The target was a bacterial protein with a HicB-like antitoxin domain, of the kind found in toxin-antitoxin systems. Its site combined polar β-strands with a helical surface of hydrophobic and acidic side chains. The binder was a 120-residue nanobody.

Target sequence: MKRAYPIIIKEEEGDYYVRIPDFNISTQGTDVADAIAMARDAIGLVGIDMQDDKKELPEPYSIKEESEEGDILTLVDVDFTEYRKKNDNRAVKKNLTIPSWLNEEANRAGVNFSRLLQEALMEHLNLR

Starting nanobody: EVQLVESGGGVVQPGRSLRLSCAASGFIFRVYVMHWVRQAPGKGLEWIGNIYSGGITNYNPSLKSLVTISRDDSTNTLYLQMNSLRAEDTAIYYCARGTGYSSIEGLDYWGKGTLVTVSS

Backbone model:
């Protein structure tokens, strides 16, 4: 699902402060483009968290917030389905069996089993 | 449930340094502006500063040279480093989550606080 939310960007002393009224959160960026990217990230993460808690996403323009002269007003599109895929870092335990000799070799080499498995799965599934 | 738990307080001698921690849970820590506030005995709340998700910090001008705020988003932890502590720094120190611009009025969740006593 895709939505577009208004954001308010204020530049102060070379820093770009961002208000996201509908979610009642704030972020920042190093320039306008970065501020928009940071806002998209914040909306995506808070939005999927709300959905996981079975809360409805706010509608765009559901909260009015006054801007000041010189503020940058823009819209940020967010694809929550796409964002969920990229940012679901919740760990799941898997019980696996490998040959004893391989386990001994891996332990001797100091292998991080979880990281190696993740890398192999991502490559096999063509997700990187 | 949003929880903020401060730690690291205690009795410390003047001139020493102290680092306070705030462990956060129940929300996506890395997207929120986090704040430190203190209250000295018999006084009102004093805003110390904040840190945005990207690491930009803002400080109370009267405290700017004495404090440093940092965050570790991988451990959901907010830090307050205080240097050259003085008796007037004796206070309960709170961490808080921001929902708006940098002010005490925009803070929606607070920890219970940790007491710092600066005494010889």
């Amino acid at each position: 699902m895709k939505r577009a939310y208004p954001i308010i960007i204020k530049e102060e002393e070379g820093d770009y402060y961002v208000r996201i009224p509908d979610f009642n959160i704030s972020t920042q960026g190093t320039d306008v483009a970065d501020a928009i990217a940071m806002a998209r990230d914040a909306i995506g993460l808070v939005g999927i968290d709300m959905q996981d808690d079975k809360k409805e996403l706010p509608e765009p323009y559901s909260i009015k917030e006054e801007s000041e002269e010189g503020d940058i007003l823009t819209l940020v599109d967010v694809d929550f389905t796409e964002y969920r895929k990229k940012n679901d870092n919740r760990a799941v335990k898997k019980n696996l069996t490998i040959p004893s000799w391989l386990n001994e070799e891996a332990n001797r080499a100091g292998v991080n089993f979880s990281r190696l498995l993740q890398e192999a799965l991502m490559e096999h599934l063509n997700l990187r | 449930e949003v929880q903020l738990v401060e730690s690291g307080g205690g009795v410390v001698q003047p001139g020493r340094s102290l680092r306070l921690s705030c462990a956060a849970s129940g929300f996506i820590f890395r997207v929120y502006v986090m704040h430190w506030v203190r209250q000295a005995p018999g006084k009102g709340l004093e805003w110390i500063g904040n840190i945005y998700s990207g690491g930009i910090t803002n400080y109370n001008p009267s405290l700017k040279s004495l404090v440093t705020i940092s965050r570790d988003d991988s451990t959901n932890t907010l830090y307050l480093q205080m240097n050259s502590l003085r008796a007037e720094d004796t206070a309960i120190y709170y961490c808080a989550r921001g929902t708006g611009y940098s002010s005490i009025e925009g803070l929606d969740y607070w920890g219970k606080g940790t007491l710092v006593t600066v005494s010889s």

All structures and binding outcomes were predicted by modeling the complex, not measured. Numbering runs sequentially along each chain and follows no antibody scheme. Every mutant was made from, and compared with, the best nanobody so far, called the incumbent.

The first mutant was Tyr32Phe + Ser53Pro + Gly54Arg. In CDR1, Tyr32 lay against target Ile25 and Val46. In CDR2, Ser53 hydrogen-bonded to target Thr27 and Gln28, and Gly54 made a backbone hydrogen bond with the latter. Predicted affinity increased, and this became the incumbent. Phe32 kept the ring's contacts and Pro53 lost the serine's bonds, while Arg54 kept the backbone bond, met target Met38 and formed a salt bridge with Asp34. That charge pair plausibly helped, although the three mutations were not separated here.

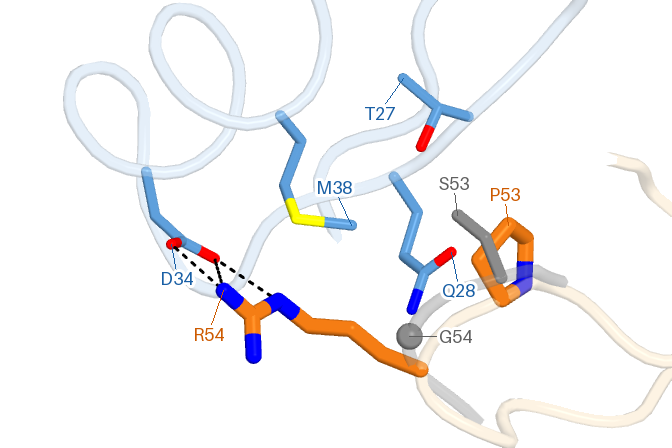
Gly54Arg and Ser53Pro, with old side chains gray, new ones orange, and target Thr27, Gln28, Asp34 and Met38 blue. Throughout, dashed lines are the polar contacts of just the one model drawn; the text counts only contacts that most of the models share.

Val31Ile enlarged a CDR1 residue resting on target Ala42. It was predicted to diminish binding and was dropped. Isoleucine touched target Leu45 and Val46 instead, and binder Phe32 lost its contact with Val46, suggesting that the extra methyl group crowded its neighbor.

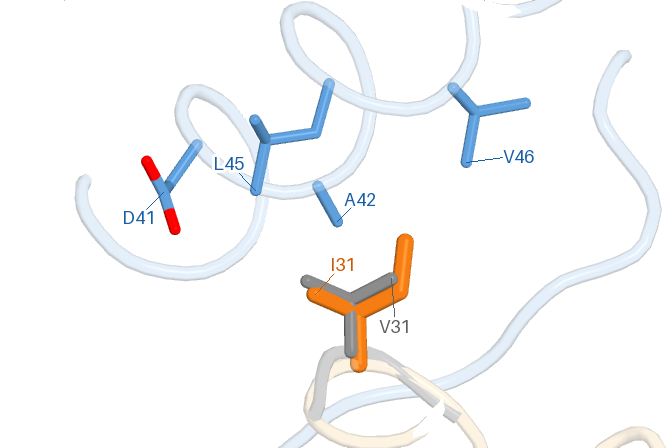
Val31Ile beside target Ala42, Leu45 and Val46.

Tyr52Pro + Asn58Asp + Gly100His replaced a ring lying across target Tyr17, Thr27 and Gln28, plus two residues that only grazed target Tyr17 and Ser26, respectively. Predicted affinity decreased, so the incumbent stayed. Pro52 retained only target Gln28, Asp58 had no lasting partner, and His100 reached target Arg19. Losing the ring may have outweighed the new CDR3 contacts, but no single mutation could be blamed.

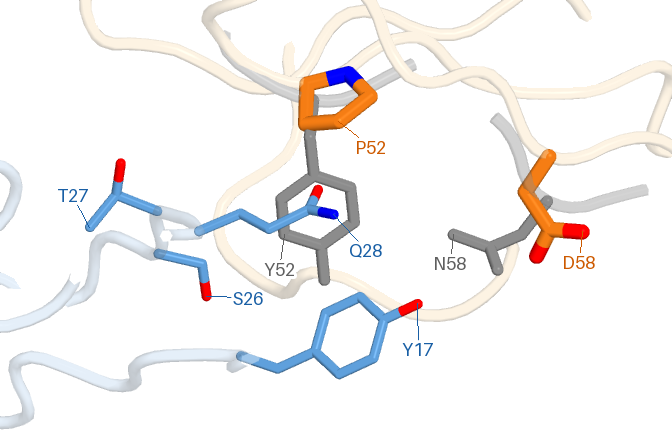
Tyr52Pro and Asn58Asp near target Tyr17, Thr27 and Gln28.

In CDR3, Thr99Tyr changed a residue that touched target Asn24 and made a backbone hydrogen bond with Ser26. Modeled binding diminished, and the mutant was set aside. Tyrosine reached further, to target Arg19 and Glu65, but the backbone bond disappeared, as did the salt bridge from binder Arg30 to target Asp41. Broader contact apparently did not repay those polar losses.

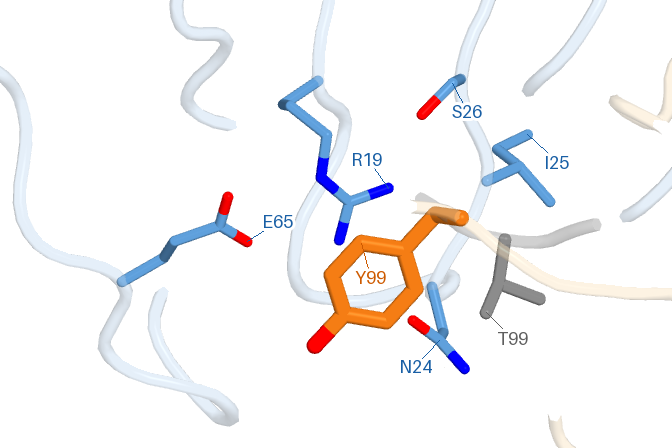
Thr99Tyr among target Arg19, Asn24, Ser26 and Glu65.

Ile28Leu + Arg30Pro + Phe32Ala altered three CDR1 contacts: Ile28 with target Leu45 and Asp49, Arg30 with target Asp41, and Phe32 with target Ile25 and Val46. The combination decreased predicted affinity and was not kept. Leu28 still lay on the helix, but Pro30 and Ala32 made no stable contact. The lost salt bridge and aromatic packing were both likely costs.

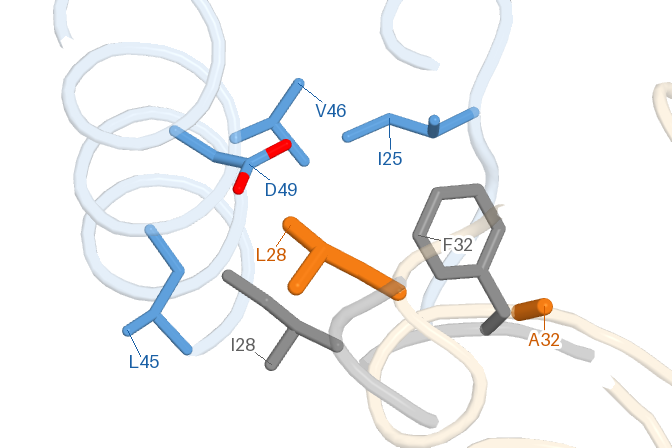
Ile28Leu and Phe32Ala with target Ile25, Leu45, Val46 and Asp49.

Ile56Lys put a charge where a hydrophobic CDR2 side chain had touched target Asp15 and Gln28. It was predicted to boost binding and was carried forward. Lysine kept both contacts, added target Tyr17 and formed a salt bridge with Asp15. It probably suited the spot because its hydrocarbon stem could pack while its amino group paired with the acid.

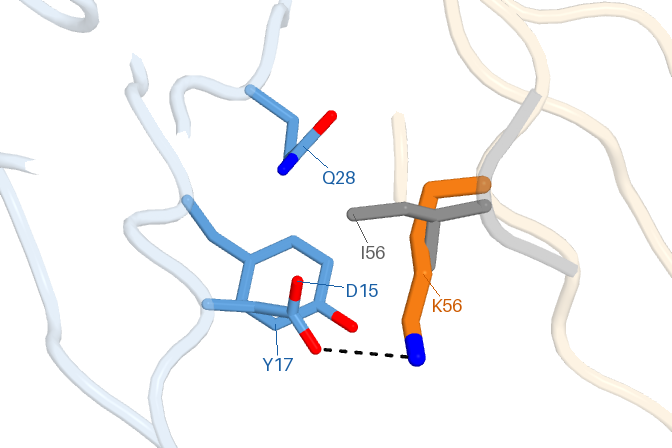
Ile56Lys beside target Asp15, Tyr17 and Gln28.

Val31Leu replaced a valine that now sat against target Ala42 and Leu45. Predicted affinity decreased sharply, and valine stayed. Leucine held only Leu45. Like isoleucine, it was larger and lost Ala42, which suggested little spare room against this helix.

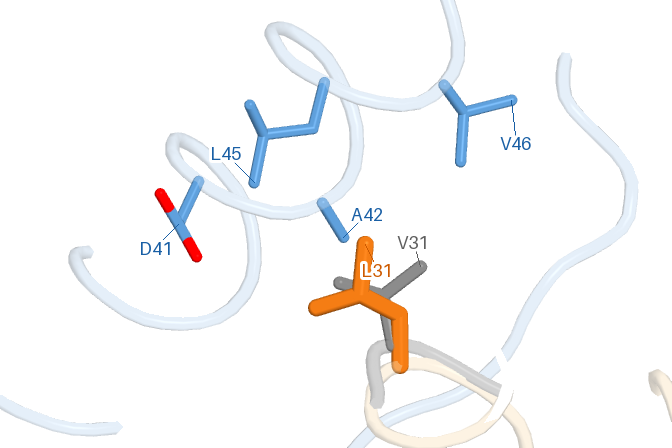
Val31Leu facing target Ala42, Leu45 and Val46.

Tyr52Ser removed the ring spanning target Tyr17, Ser26, Thr27 and Gln28. A large decrease in predicted affinity ruled it out. Serine only brushed Gln28, the nanobody shifted, and binder residues 28, 32 and 33 each lost a contact. The ring thus seemed to position the whole binder as well as cover the strands.

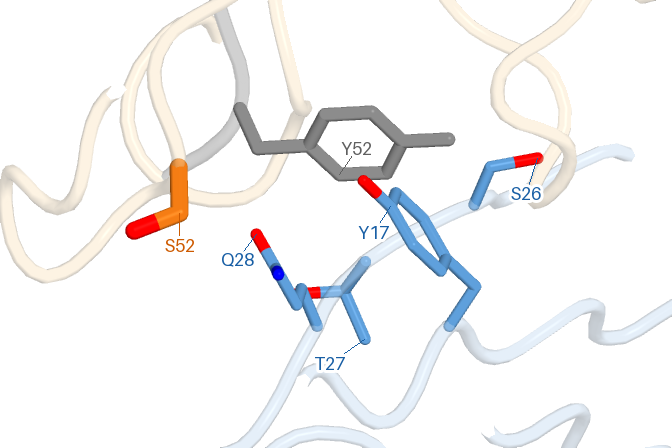
Tyr52Ser over target Tyr17, Ser26, Thr27 and Gln28.

Arg54Gln neutralized the residue that paired with target Asp34 and leaned on Met38. This was predicted to diminish binding greatly, so arginine remained. Glutamine kept Met38 and hydrogen-bonded to target Thr27 and the Gln28 backbone, but the salt bridge was gone, along with that between binder Arg30 and target Asp41. Neutral hydrogen bonds appeared to be poor substitutes.

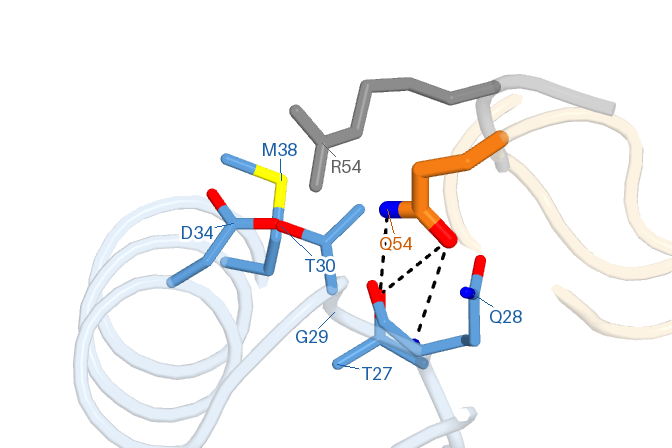
Arg54Gln near target Thr27, Gln28, Asp34 and Met38.

Val33Pro + Tyr52His + Gly100Leu changed three residues that all met target Ser26: the valine by packing, the tyrosine as part of its broad footprint, and the glycine through a backbone hydrogen bond. Predicted affinity decreased steeply, and the incumbent stood. The mutant could not be placed reliably on the target, so its contacts offered no explanation.

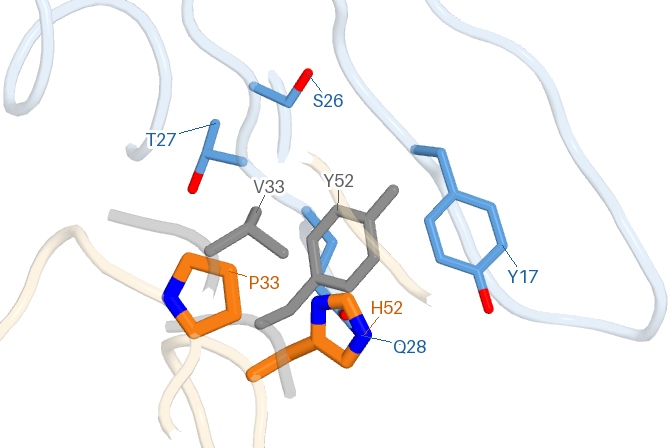
Tyr52His and Val33Pro with target Tyr17, Ser26, Thr27 and Gln28.

Arg30Lys + Tyr52Leu + Arg54Val exchanged the same tyrosine and the arginines paired with target Asp41 and Asp34. Computed binding diminished greatly, and the mutant was discarded. Again, its position on the target was uncertain. The earlier single mutations at binder positions 52 and 54 made those changes likely suspects, while the effect of Lys30 remained unknown.

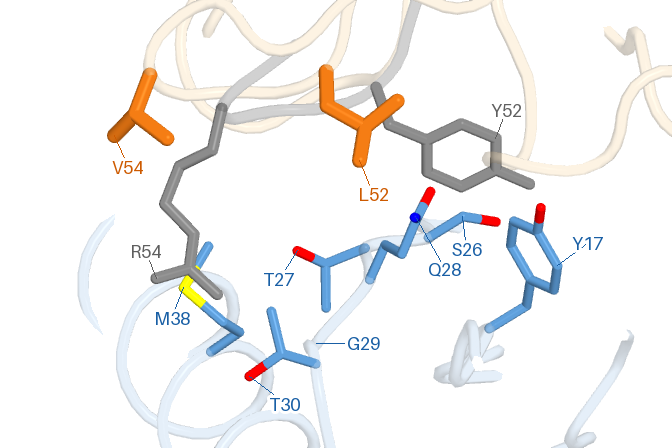
Tyr52Leu and Arg54Val near target Tyr17, Thr27, Gln28 and Met38.

Lys56Thr shortened the side chain that formed a salt bridge with target Asp15 and touched Tyr17 and Gln28. Predicted affinity decreased, leaving lysine in place. Threonine hydrogen-bonded to Asp15 and Gln28 but lacked the charge pair and the Tyr17 contact. Together with the isoleucine result, this pointed to a preference for a long, positive side chain.

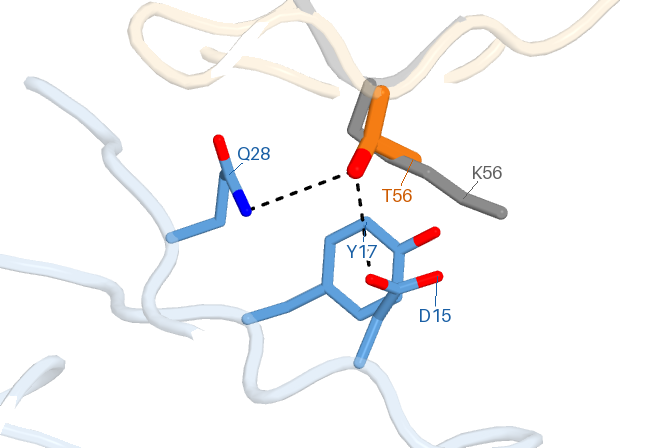
Lys56Thr by target Asp15, Tyr17 and Gln28, with the old binder laid onto the new pose.

Arg54Lys offered a different positive group in place of the arginine against target Asp34 and Met38. The mutation was predicted to diminish binding severely and was rejected. Lysine preserved both interactions, although binder Tyr52 lost target Ser26. The contacts did not explain so large an effect; perhaps arginine's broad guanidinium group engaged the acid with better geometry.

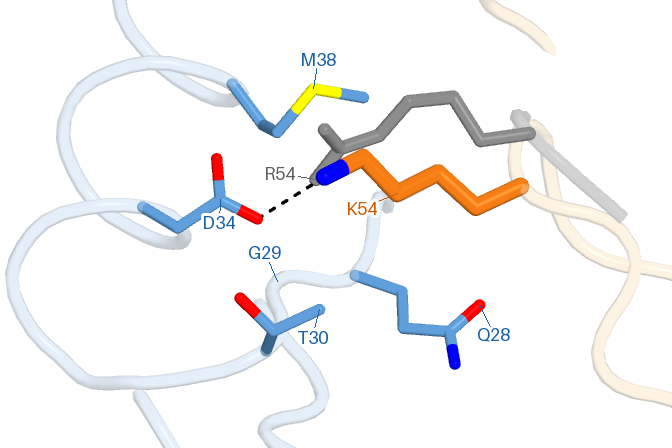
Arg54Lys alongside target Gln28, Asp34 and Met38.

Arg54Tyr presented an aromatic ring to the arginine's target partners, Asp34 and Met38. Predicted affinity decreased markedly, and the incumbent was unchanged. Tyrosine touched Met38 but could form no salt bridge, suggesting that bulk alone was insufficient here.

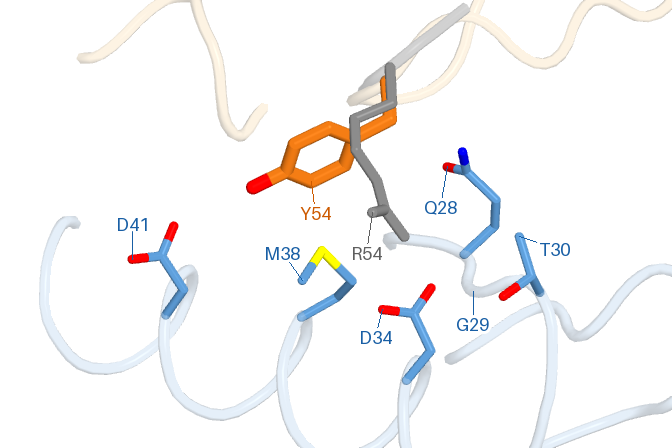
Arg54Tyr among target Asp34, Met38 and Asp41.

Ile28Val trimmed one carbon from the CDR1 residue lying on target Leu45 and Asp49. Predicted affinity increased, making this the incumbent. Valine touched the same residues, so the contacts left the gain unexplained.

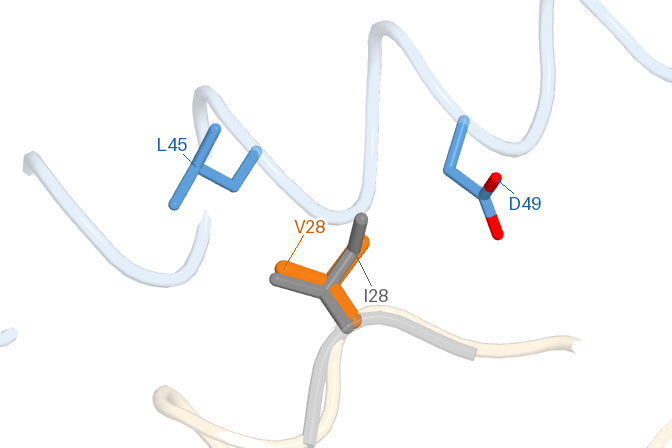
Ile28Val against target Leu45 and Asp49.

Phe27Lys replaced a CDR1 ring that only skimmed target Asp49. Predicted binding was essentially unchanged, and phenylalanine was retained. Lysine sat near the like charge of target Arg90, while binder Val28 and Arg30 gained contacts, including a hydrogen bond from the latter to target Tyr83. These effects may have canceled.

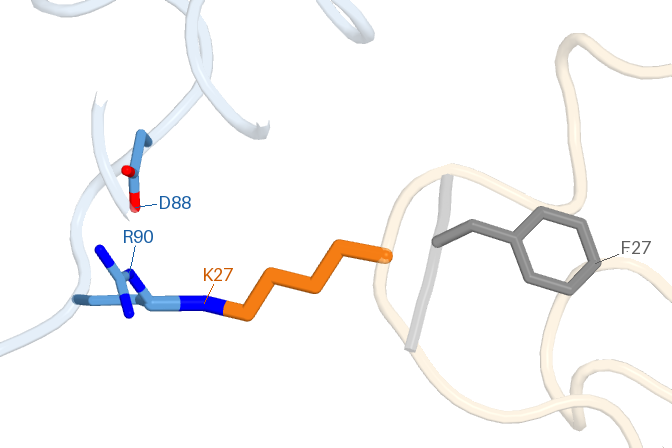
Phe27Lys near target Asp88 and Arg90, with the old binder laid onto the new pose.

Val28Tyr placed a much larger side chain where valine met target Leu45 and Asp49. Predicted affinity held about level, so valine stayed. Tyrosine kept the same partners. The position apparently had room for a ring, which argued against crediting valine's advantage over isoleucine simply to smaller size.

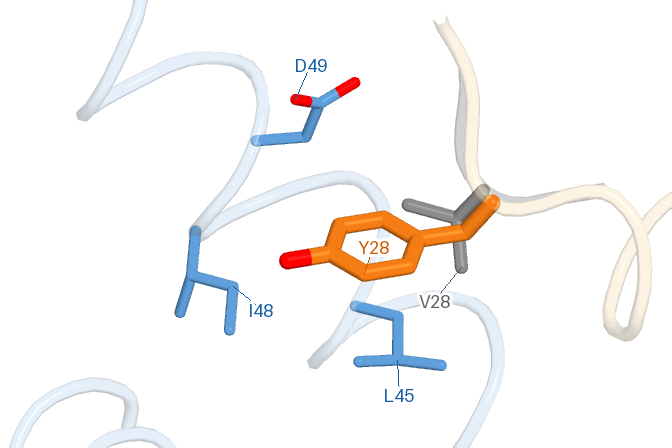
Val28Tyr beside target Leu45, Ile48 and Asp49.

Pro53Thr introduced a hydroxyl where proline made only faint contact with target Thr27, Gln28 and Met38. It was predicted to diminish binding greatly and was not adopted. Threonine hydrogen-bonded to Thr27 and the Gln28 backbone, while binder Tyr52 lost target Ser26. Proline may have served mainly to constrain the shape of CDR2, a role that added hydrogen bonds could not fill.

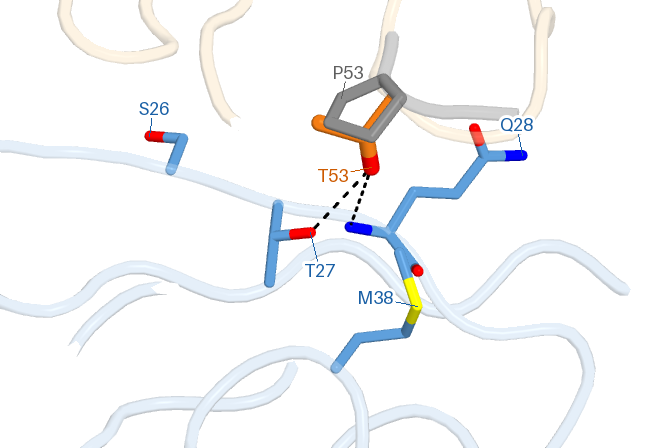
Pro53Thr near target Ser26, Thr27, Gln28 and Met38.

The best design overall carried Ile28Val + Tyr32Phe + Ser53Pro + Gly54Arg + Ile56Lys, and its predicted binding was far better than that of the starting nanobody.

Final nanobody: EVQLVESGGGVVQPGRSLRLSCAASGFVFRVFVMHWVRQAPGKGLEWIGNIYPRGKTNYNPSLKSLVTISRDDSTNTLYLQMNSLRAEDTAIYYCARGTGYSSIEGLDYWGKGTLVTVSS

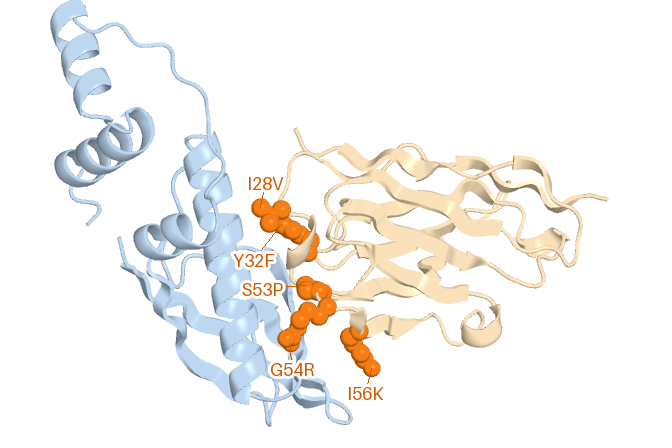
The final complex, with the target pale blue, the binder pale orange and side chains that differ from the start as orange spheres.

For this target, the predictions favored a binder anchored by CDR2: Tyr52 spread across the strands, a rigid Pro53, Arg54 paired with target Asp34, and Lys56 paired with target Asp15. In CDR1 they favored a compact Val31 against target Ala42, and valine or tyrosine at position 28. The best design also kept Phe32 on target Ile25 and Val46 and Arg30 beside target Asp41, though neither position was tested alone. In CDR3, Thr99, with its backbone bond to target Ser26, was preferred to a bulky tyrosine. The predictions argued against enlarging binder residue 31, removing the ring at 52, trading Pro53 or Lys56 for threonine's hydrogen bonds, or replacing Arg54, even with lysine.